Editing a nanobody against transposase YdaD

The target, transposase YdaD from Actinomycetes (possibly a single domain of it): MDLSFFQSQTAQKLRAEGRAEGREEGREEGRAQARREDVLLLLDHRGVEVSEEERERVAGCRDLGTLDVWFARAVTAASAAEVLAGEVG

The starting nanobody: QVQLVESGGGLVQAGGSLRLSCAASRSDVLILSMGWYRQAPGKQRELVADINLFGRTDYADSVKGRFTIARDNAKNTAYLQMNSLKPEDTAVYYCNAFVVSDGPAHLWGQGTQVTVSS

A model of the two together, with the target as the first chain:
């Protein structure tokens, strides 16, 4: 089997995929940070108190699905504990 | 039921502009975000632009600097201004909204054809 063929085409593809994968990861973390900020901004806008522990829990969440659920809950929740409670998909 | 009412597509020459609109059919829902995805024949649906309730935007790299998304919260409407259009922008554009009514839900419009001729 001629390895030079795999190295030329495969290496180019892997380098392209690595660059795209790295940019995608950076975009994902940027979205997560924006979502964390938006959850806290919505709660602040509504006058819902957020404890330091609750703020740290939001700041530590990296899952976009969880942050979306928390954002939706923040629309009507009476407390930050209610936003962050229990089951998160 | 909340529906998304889309308008503004059509045929345009390369270098031209179009403006898409997407409005929620009810005023009693909170729209957390609105935006557009697009799908060209043989390709995966991709995010084009999104704007949330605070005005934070996200754009696909391929449209940055050419497309601008905005929302009018009083009308529950988003607008996508598409400038410097290229044939590569030809696709069906789908409005998407993340809303809260009886609970959180993602809504999709029926799709609007945009065709950019060279």
């Amino acid at each position: 089997m001629d390895l030079s063929f795999f190295q030329s085409q495969t290496a180019q593809k892997l380098r392209a995929e690595g660059r795209a994968e790295g940019r995608e990861e950076g975009r994902e973390e940027g979205r997560a940070q924006a979502r964390r900020e938006d959850v806290l901004l919505l709660l602040d806008h509504r006058g819902v108190e957020v404890s330091e522990e609750e703020r740290e829990r939001v700041a530590g969440c990296r899952d976009l699905g969880t942050l979306d659920v928390w954002f939706a809950r923040a629309v009507t929740a009476a407390s930050a504990a209610e936003v962050l409670a229990g089951e998160v998909g | 039921q909340v529906q998304l009412v889309e308008s503004g597509g059509g045929l345009v020459q390369a270098g031209g502009s179009l403006r898409l609109s997407c409005a929620a059919s009810r005023s009693d829902v909170l729209i957390l975000s609105m935006g557009w995805y697009r799908q060209a024949p043989g390709k995966q649906r991709e995010l084009v632009a999104d704007i949330n309730l605070f005005g934070r935007t996200d754009y696909a790299d391929s449209v940055k600097g050419r497309f601008t998304i905005a929302r009018d919260n009083a009308k529950n409407t988003a607008y996508l201004q598409m400038n410097s259009l290229k044939p590569e922008d030809t696709a069906v554009y789908y409005c998407n909204a993340f809303v809260v009514s009886d609970g959180p839900a993602h809504l999709w419009g029926q799709g609007t054809q945009v065709t950019v001729s060279s």

The site was helical. The binder's CDR1 and CDR3 lay against target D68, F71, A72 and V75, while CDR2 covered L41 and L42 and paired with the charged R31, E37 and D38. All structures and outcomes here were predicted by computer, and none was measured. Each design was made from, and compared with, the template, meaning the best design so far. Numbering is sequential along each chain.

Design 1. Predicted binding under L32V/F54H/V100L was impaired. In the template, binder L32 had rested on target F71 and A72, and F54 on D38, L41, L42 and F71, while V100 only grazed A72. The variant could not be placed reliably. A shorter side chain at 32 and a polar ring at 54 may have covered this largely nonpolar surface poorly.

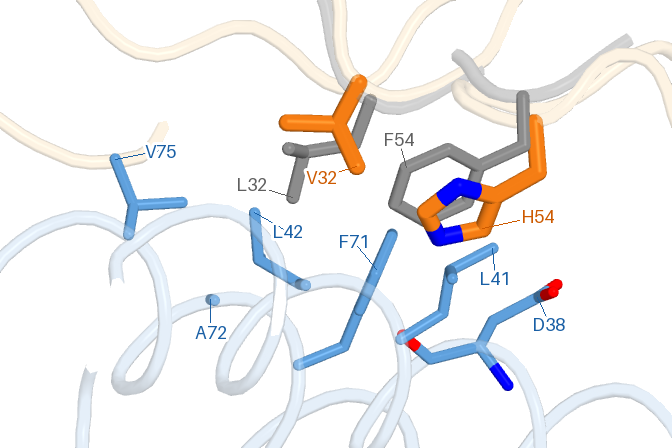
F54H and L32V (old side chains gray, new orange) near target L41, L42, F71 and A72 (blue), overlaid on the template's pose. Throughout, dashed lines are the polar contacts of just the one model drawn; the discussion ignores those that don't recur across predictions.

Design 2. For L53I/F54M, predicted affinity was up. In CDR2, I53 settled against target F71, which leucine had only brushed. M54 kept the contacts with target D38, L41 and F71 but gave up L42. Branched isoleucine and flexible methionine may have fitted around the F71 ring better together. This became the template.

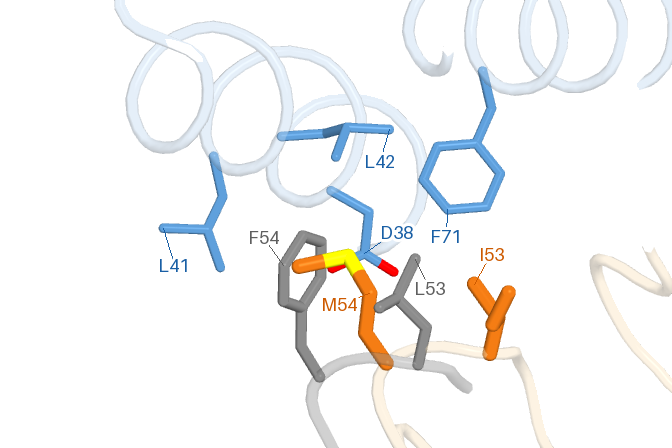
F54M and L53I with target D38, L41, L42 and F71.

Design 3. After L30F/F98S, modelled binding moved downward, and no dependable pose emerged. Binder L30 had lain against target V75, and F98 against D68 and A72. Serine could hardly replace a ring's surface, though the extra bulk at 30 may also have mattered.

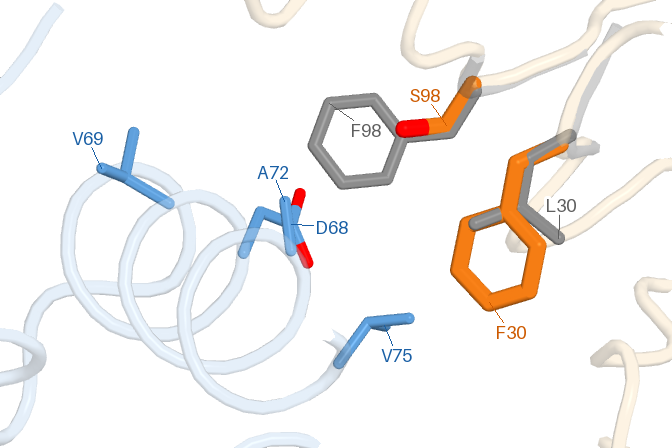
L30F and F98S near target D68, A72 and V75, overlaid on the template's pose.

Design 4. With S33Y/V99I/S101A, the binder was predicted to grip better. S33 had made no lasting contact, whereas Y33 reached target R35 and F71. Binder M54 picked up target L42, although R56 lost A34 and E37, and D58 lost its salt bridge to R31. Positions 99 and 101 stayed out of steady contact, so the tyrosine was the likeliest, but unproven, contributor. All three edits entered the template.

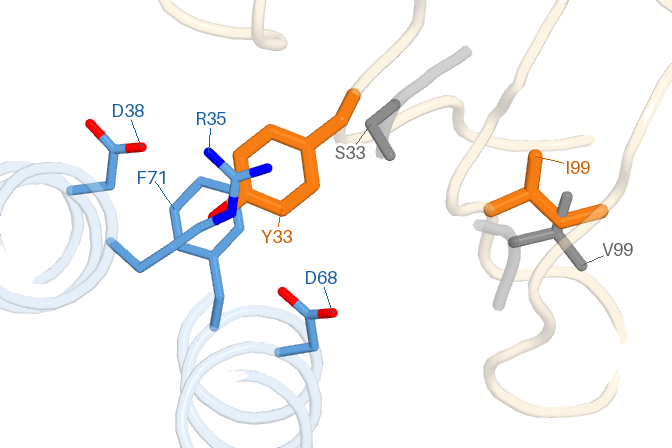
S33Y and V99I with target R35, D38, D68 and F71.

Design 5. The D50G/R56K variant was predicted to bind far worse, and its placement was uncertain. In CDR2, D50 had formed a salt bridge with target R35, and R56 with D38. Glycine removed an acid, while lysine kept the charge but lacked arginine's broad hydrogen-bonding head. Either could have upset the charge pairing.

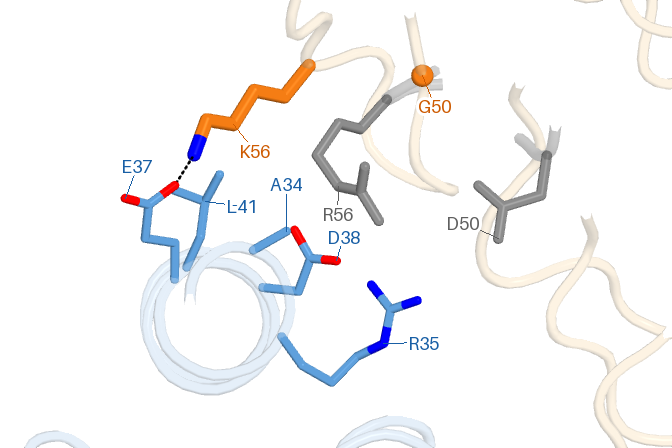
R56K and D50G near target R35, E37 and D38.

Design 6. Predicted binding under L30V/Y33F/F98D was greatly impaired, with no reliable pose. The edits shortened the binder's contact with target V75, removed the hydroxyl from the ring beside R35 and F71, and replaced the ring on D68 and A72 with an acid. Repulsion from target D68 was one plausible cause.

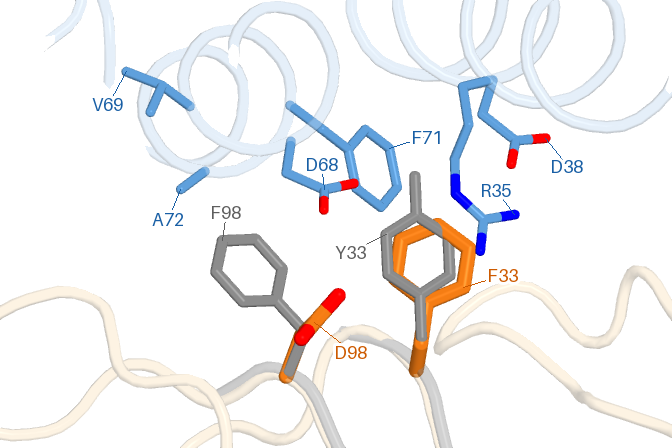
Y33F and F98D near target R35, D68, F71 and A72, overlaid on the template's pose.

Design 7. For L30F/P104N, predicted affinity was down. F30 kept target V75 and added M1, L3 and F6, while N104, like proline, only skimmed A72. The binder shifted: R56 regained target A34 and E37, but F98 left A72 and H106 lost its hydrogen bond to D68. The wider CDR1 contact apparently did not repay the CDR3 losses.

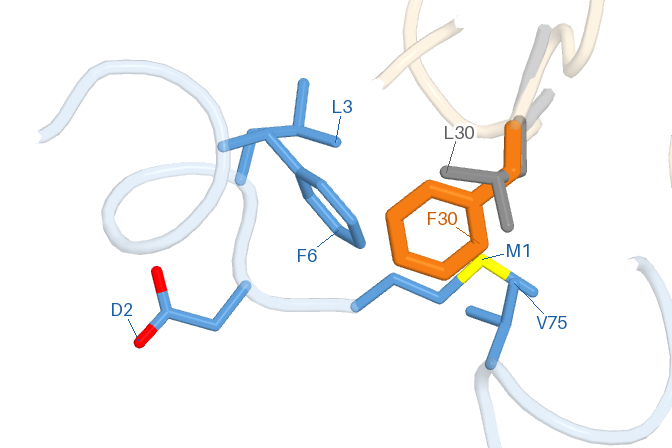
L30F with target M1, L3, F6 and V75, the old binder overlaid on the new pose.

Design 8. After L32G/F98Y, modelled binding moved upward. Glycine gave up leucine's hold on target F71 and A72, merely grazing F71, and Y98 kept D68 but not A72. The binder repositioned, bringing V100 onto target A72 and V75 and breaking the hydrogen bond from H106 to D68. V100 may have compensated for the leucine, but the contacts did not clearly explain the gain. This became the template.

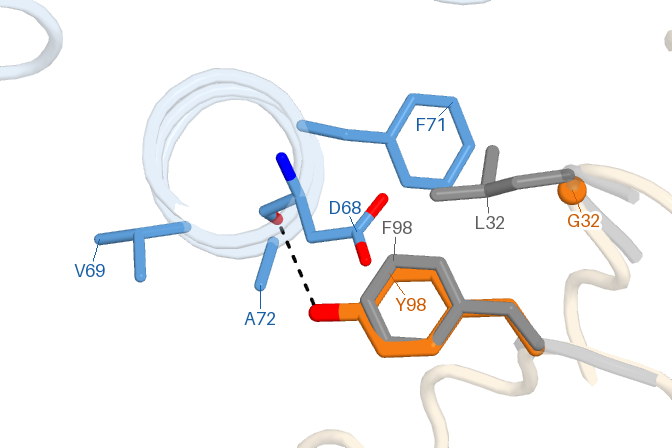
F98Y and L32G with target D68, F71 and A72, the old binder overlaid on the new pose.

Design 9. With N52I/R56H/Y98F, the binder was predicted to grip far worse and had no trustworthy pose. N52 had hydrogen-bonded to target D38, R56 had lightly touched L14, R15 and A34, and Y98 had leaned on D68. Each edit removed polarity or charge, which may have suited this acidic surface badly.

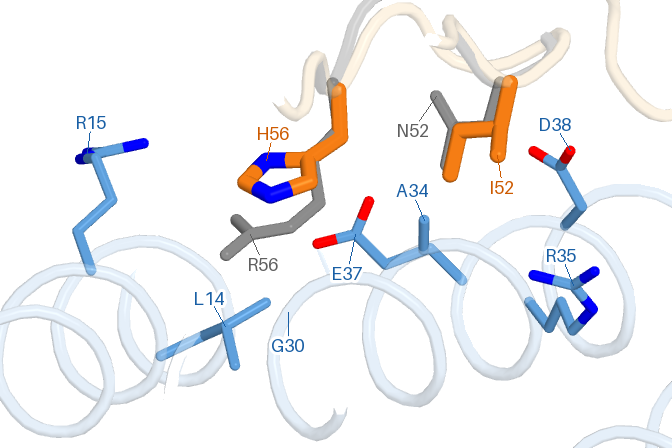
R56H and N52I near target R15, A34 and D38, overlaid on the template's pose.

Design 10. The V100I/P104S variant was predicted to bind far worse. In CDR3, I100 met target A72 and V75 just as valine had, and S104 brushed A72, where proline had made no steady contact. The pose moved, but the contacts did not account for so large a drop. Losing proline may have loosened the loop.

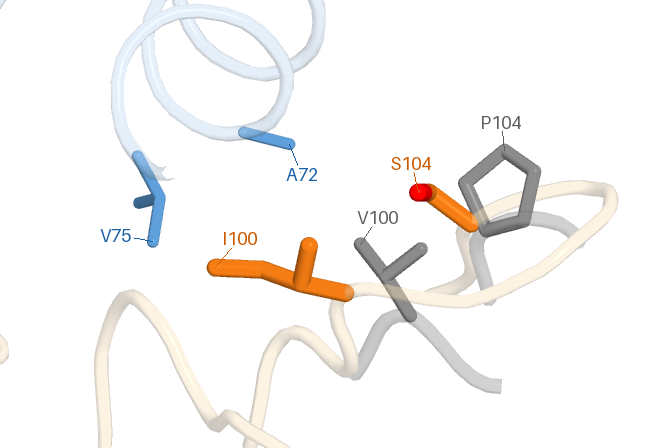
V100I and P104S with target A72 and V75, the old binder overlaid on the new pose.

Design 11. Predicted binding under N52G/Y98F was greatly impaired. G52 lost asparagine's hydrogen bond to target D38, while F98 stayed on D68 and added F71. In the shifted pose, binder R56 paired with target E37 and H106 bonded to D68. These gains left the decline poorly explained, and either edit could have caused it.

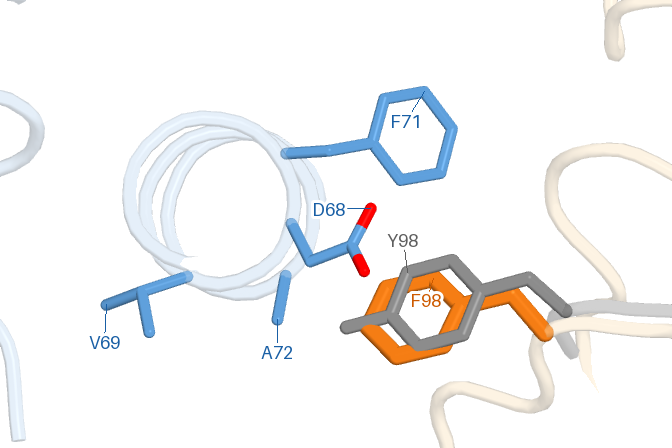
Y98F with target D68, V69, F71 and A72.

Design 12. For G32L/N52G, predicted affinity was up. The restored L32 covered target F71, A72 and V75, while G52 again gave up the bond to D38. As the binder moved, M54 reached target H45, and R56 met E37 and hydrogen-bonded to the A34 backbone. Binder V100 lost its packing on target A72 and V75, and L47 left R31. N52G had now appeared in both a loss and a gain, so its value seemed to depend on the accompanying residues. This became the template.

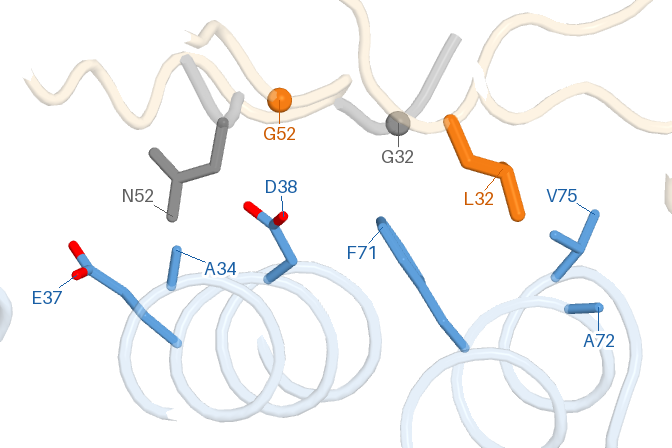
G32L and N52G with target D38, F71, A72 and V75.

Design 13. After L32V/Y33S/V100A, modelled binding moved sharply downward, and the pose could not be trusted. L32 had spanned target F71, A72 and V75, and Y33 had lain against R35, D68 and F71, hydrogen-bonding to D68. V100 had hardly touched A72, so shrinking the CDR1 pair was the more probable cause.

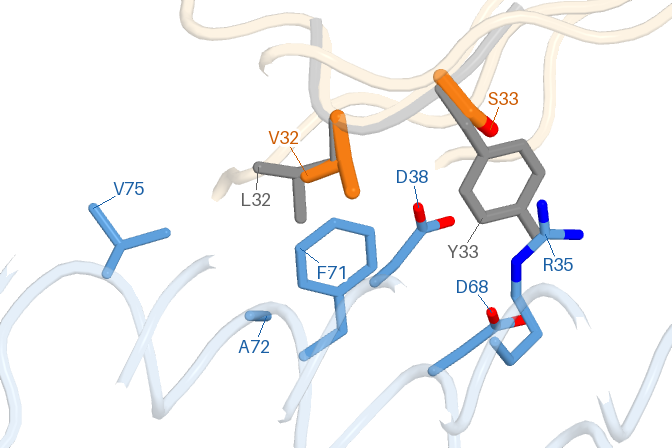
Y33S and L32V near target R35, D68, F71 and V75, overlaid on the template's pose.

Design 14. With Y33W/R56W, the binder was predicted to grip far worse. W33 kept target R35 and a hydrogen bond to D68 but lost F71. W56 only rested on target A34, forfeiting the bond to its backbone, the E37 contact and the D38 salt bridge. The pose changed, and binder M54 left target H45. A neutral ring was probably a poor substitute for arginine beside acids.

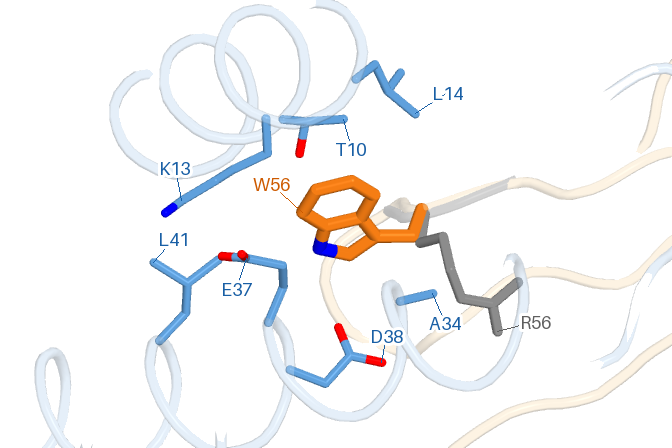
R56W with target A34, E37 and D38, the old binder overlaid on the new pose.

Design 15. The L30T/G52R/D58N variant was predicted to bind far worse and could not be positioned with confidence. Threonine put a shorter, polar side chain where leucine had met target V75, and N58 lacked the charge for aspartate's salt bridge to target R15. Arginine at 52, though opposite in charge to target D38, may have been too large.

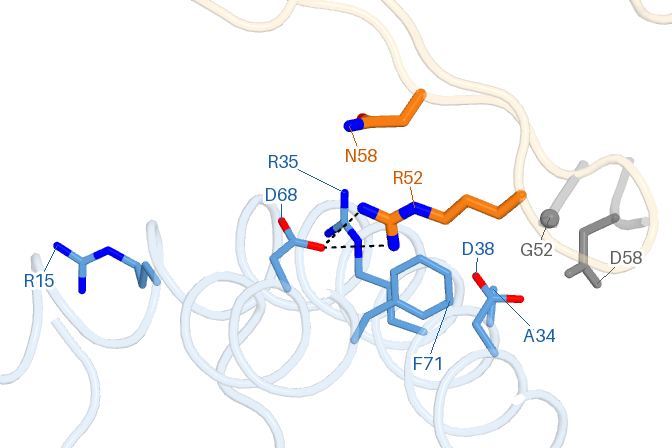
G52R and D58N near target R15, R35 and D38.

Design 16. Predicted binding under D50Y/M54F was impaired. Y50 traded the salt bridge with target R35 for contact with A34, and F54 kept L41 and L42 but exchanged H45 for D38. Binder L47 regained target R31 and V100 regained A72, while R56 lost E37 and its bond to the A34 backbone. The added packing apparently did not offset the polar losses.

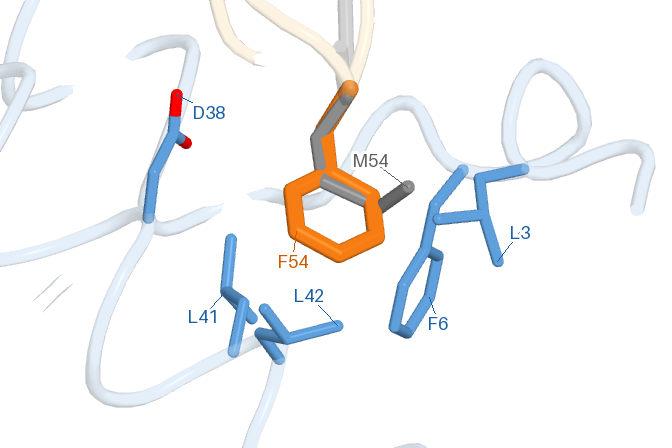
M54F with target D38, L41 and L42, the old binder overlaid on the new pose.

Design 12 was the best overall. It carried S33Y/N52G/L53I/F54M/F98Y/V99I/S101A, had a confidently modelled interface, and was predicted to bind far better than the start.

Its sequence: QVQLVESGGGLVQAGGSLRLSCAASRSDVLILYMGWYRQAPGKQRELVADIGIMGRTDYADSVKGRFTIARDNAKNTAYLQMNSLKPEDTAVYYCNAYIVADGPAHLWGQGTQVTVSS

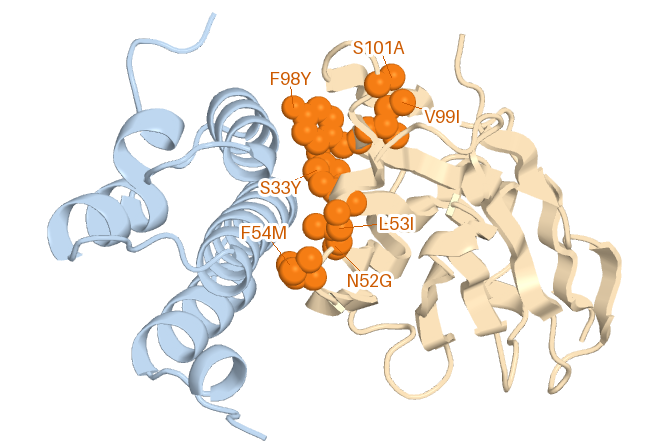
The final complex, with the target pale blue, the binder pale orange and side chains that differ from the start as orange spheres.

Because edits always came in groups, the preferences at single positions remain inferences. The predictions favored nonpolar cover for target L41, L42, F71, A72 and V75, supplied by binder L30, L32, I53 and M54. They favored tyrosines at binder 33 and 98, which combined ring packing with hydrogen bonds to target D68 (its backbone, for Y98), assisted by H106. They also favored complementary charges: binder D50 for target R35, R56 for D38, and D58 for R15. Glycine at 52 was favored alongside L32 and Y98, and proline was retained at 104, beside target A72.

The predictions argued against removing those charges, or putting valine at 32, a small polar or acidic residue at 98, or a bulky one at 52. Extra bulk was no dependable route either: phenylalanine at 30 reached more of the target, yet the design was predicted to bind less well.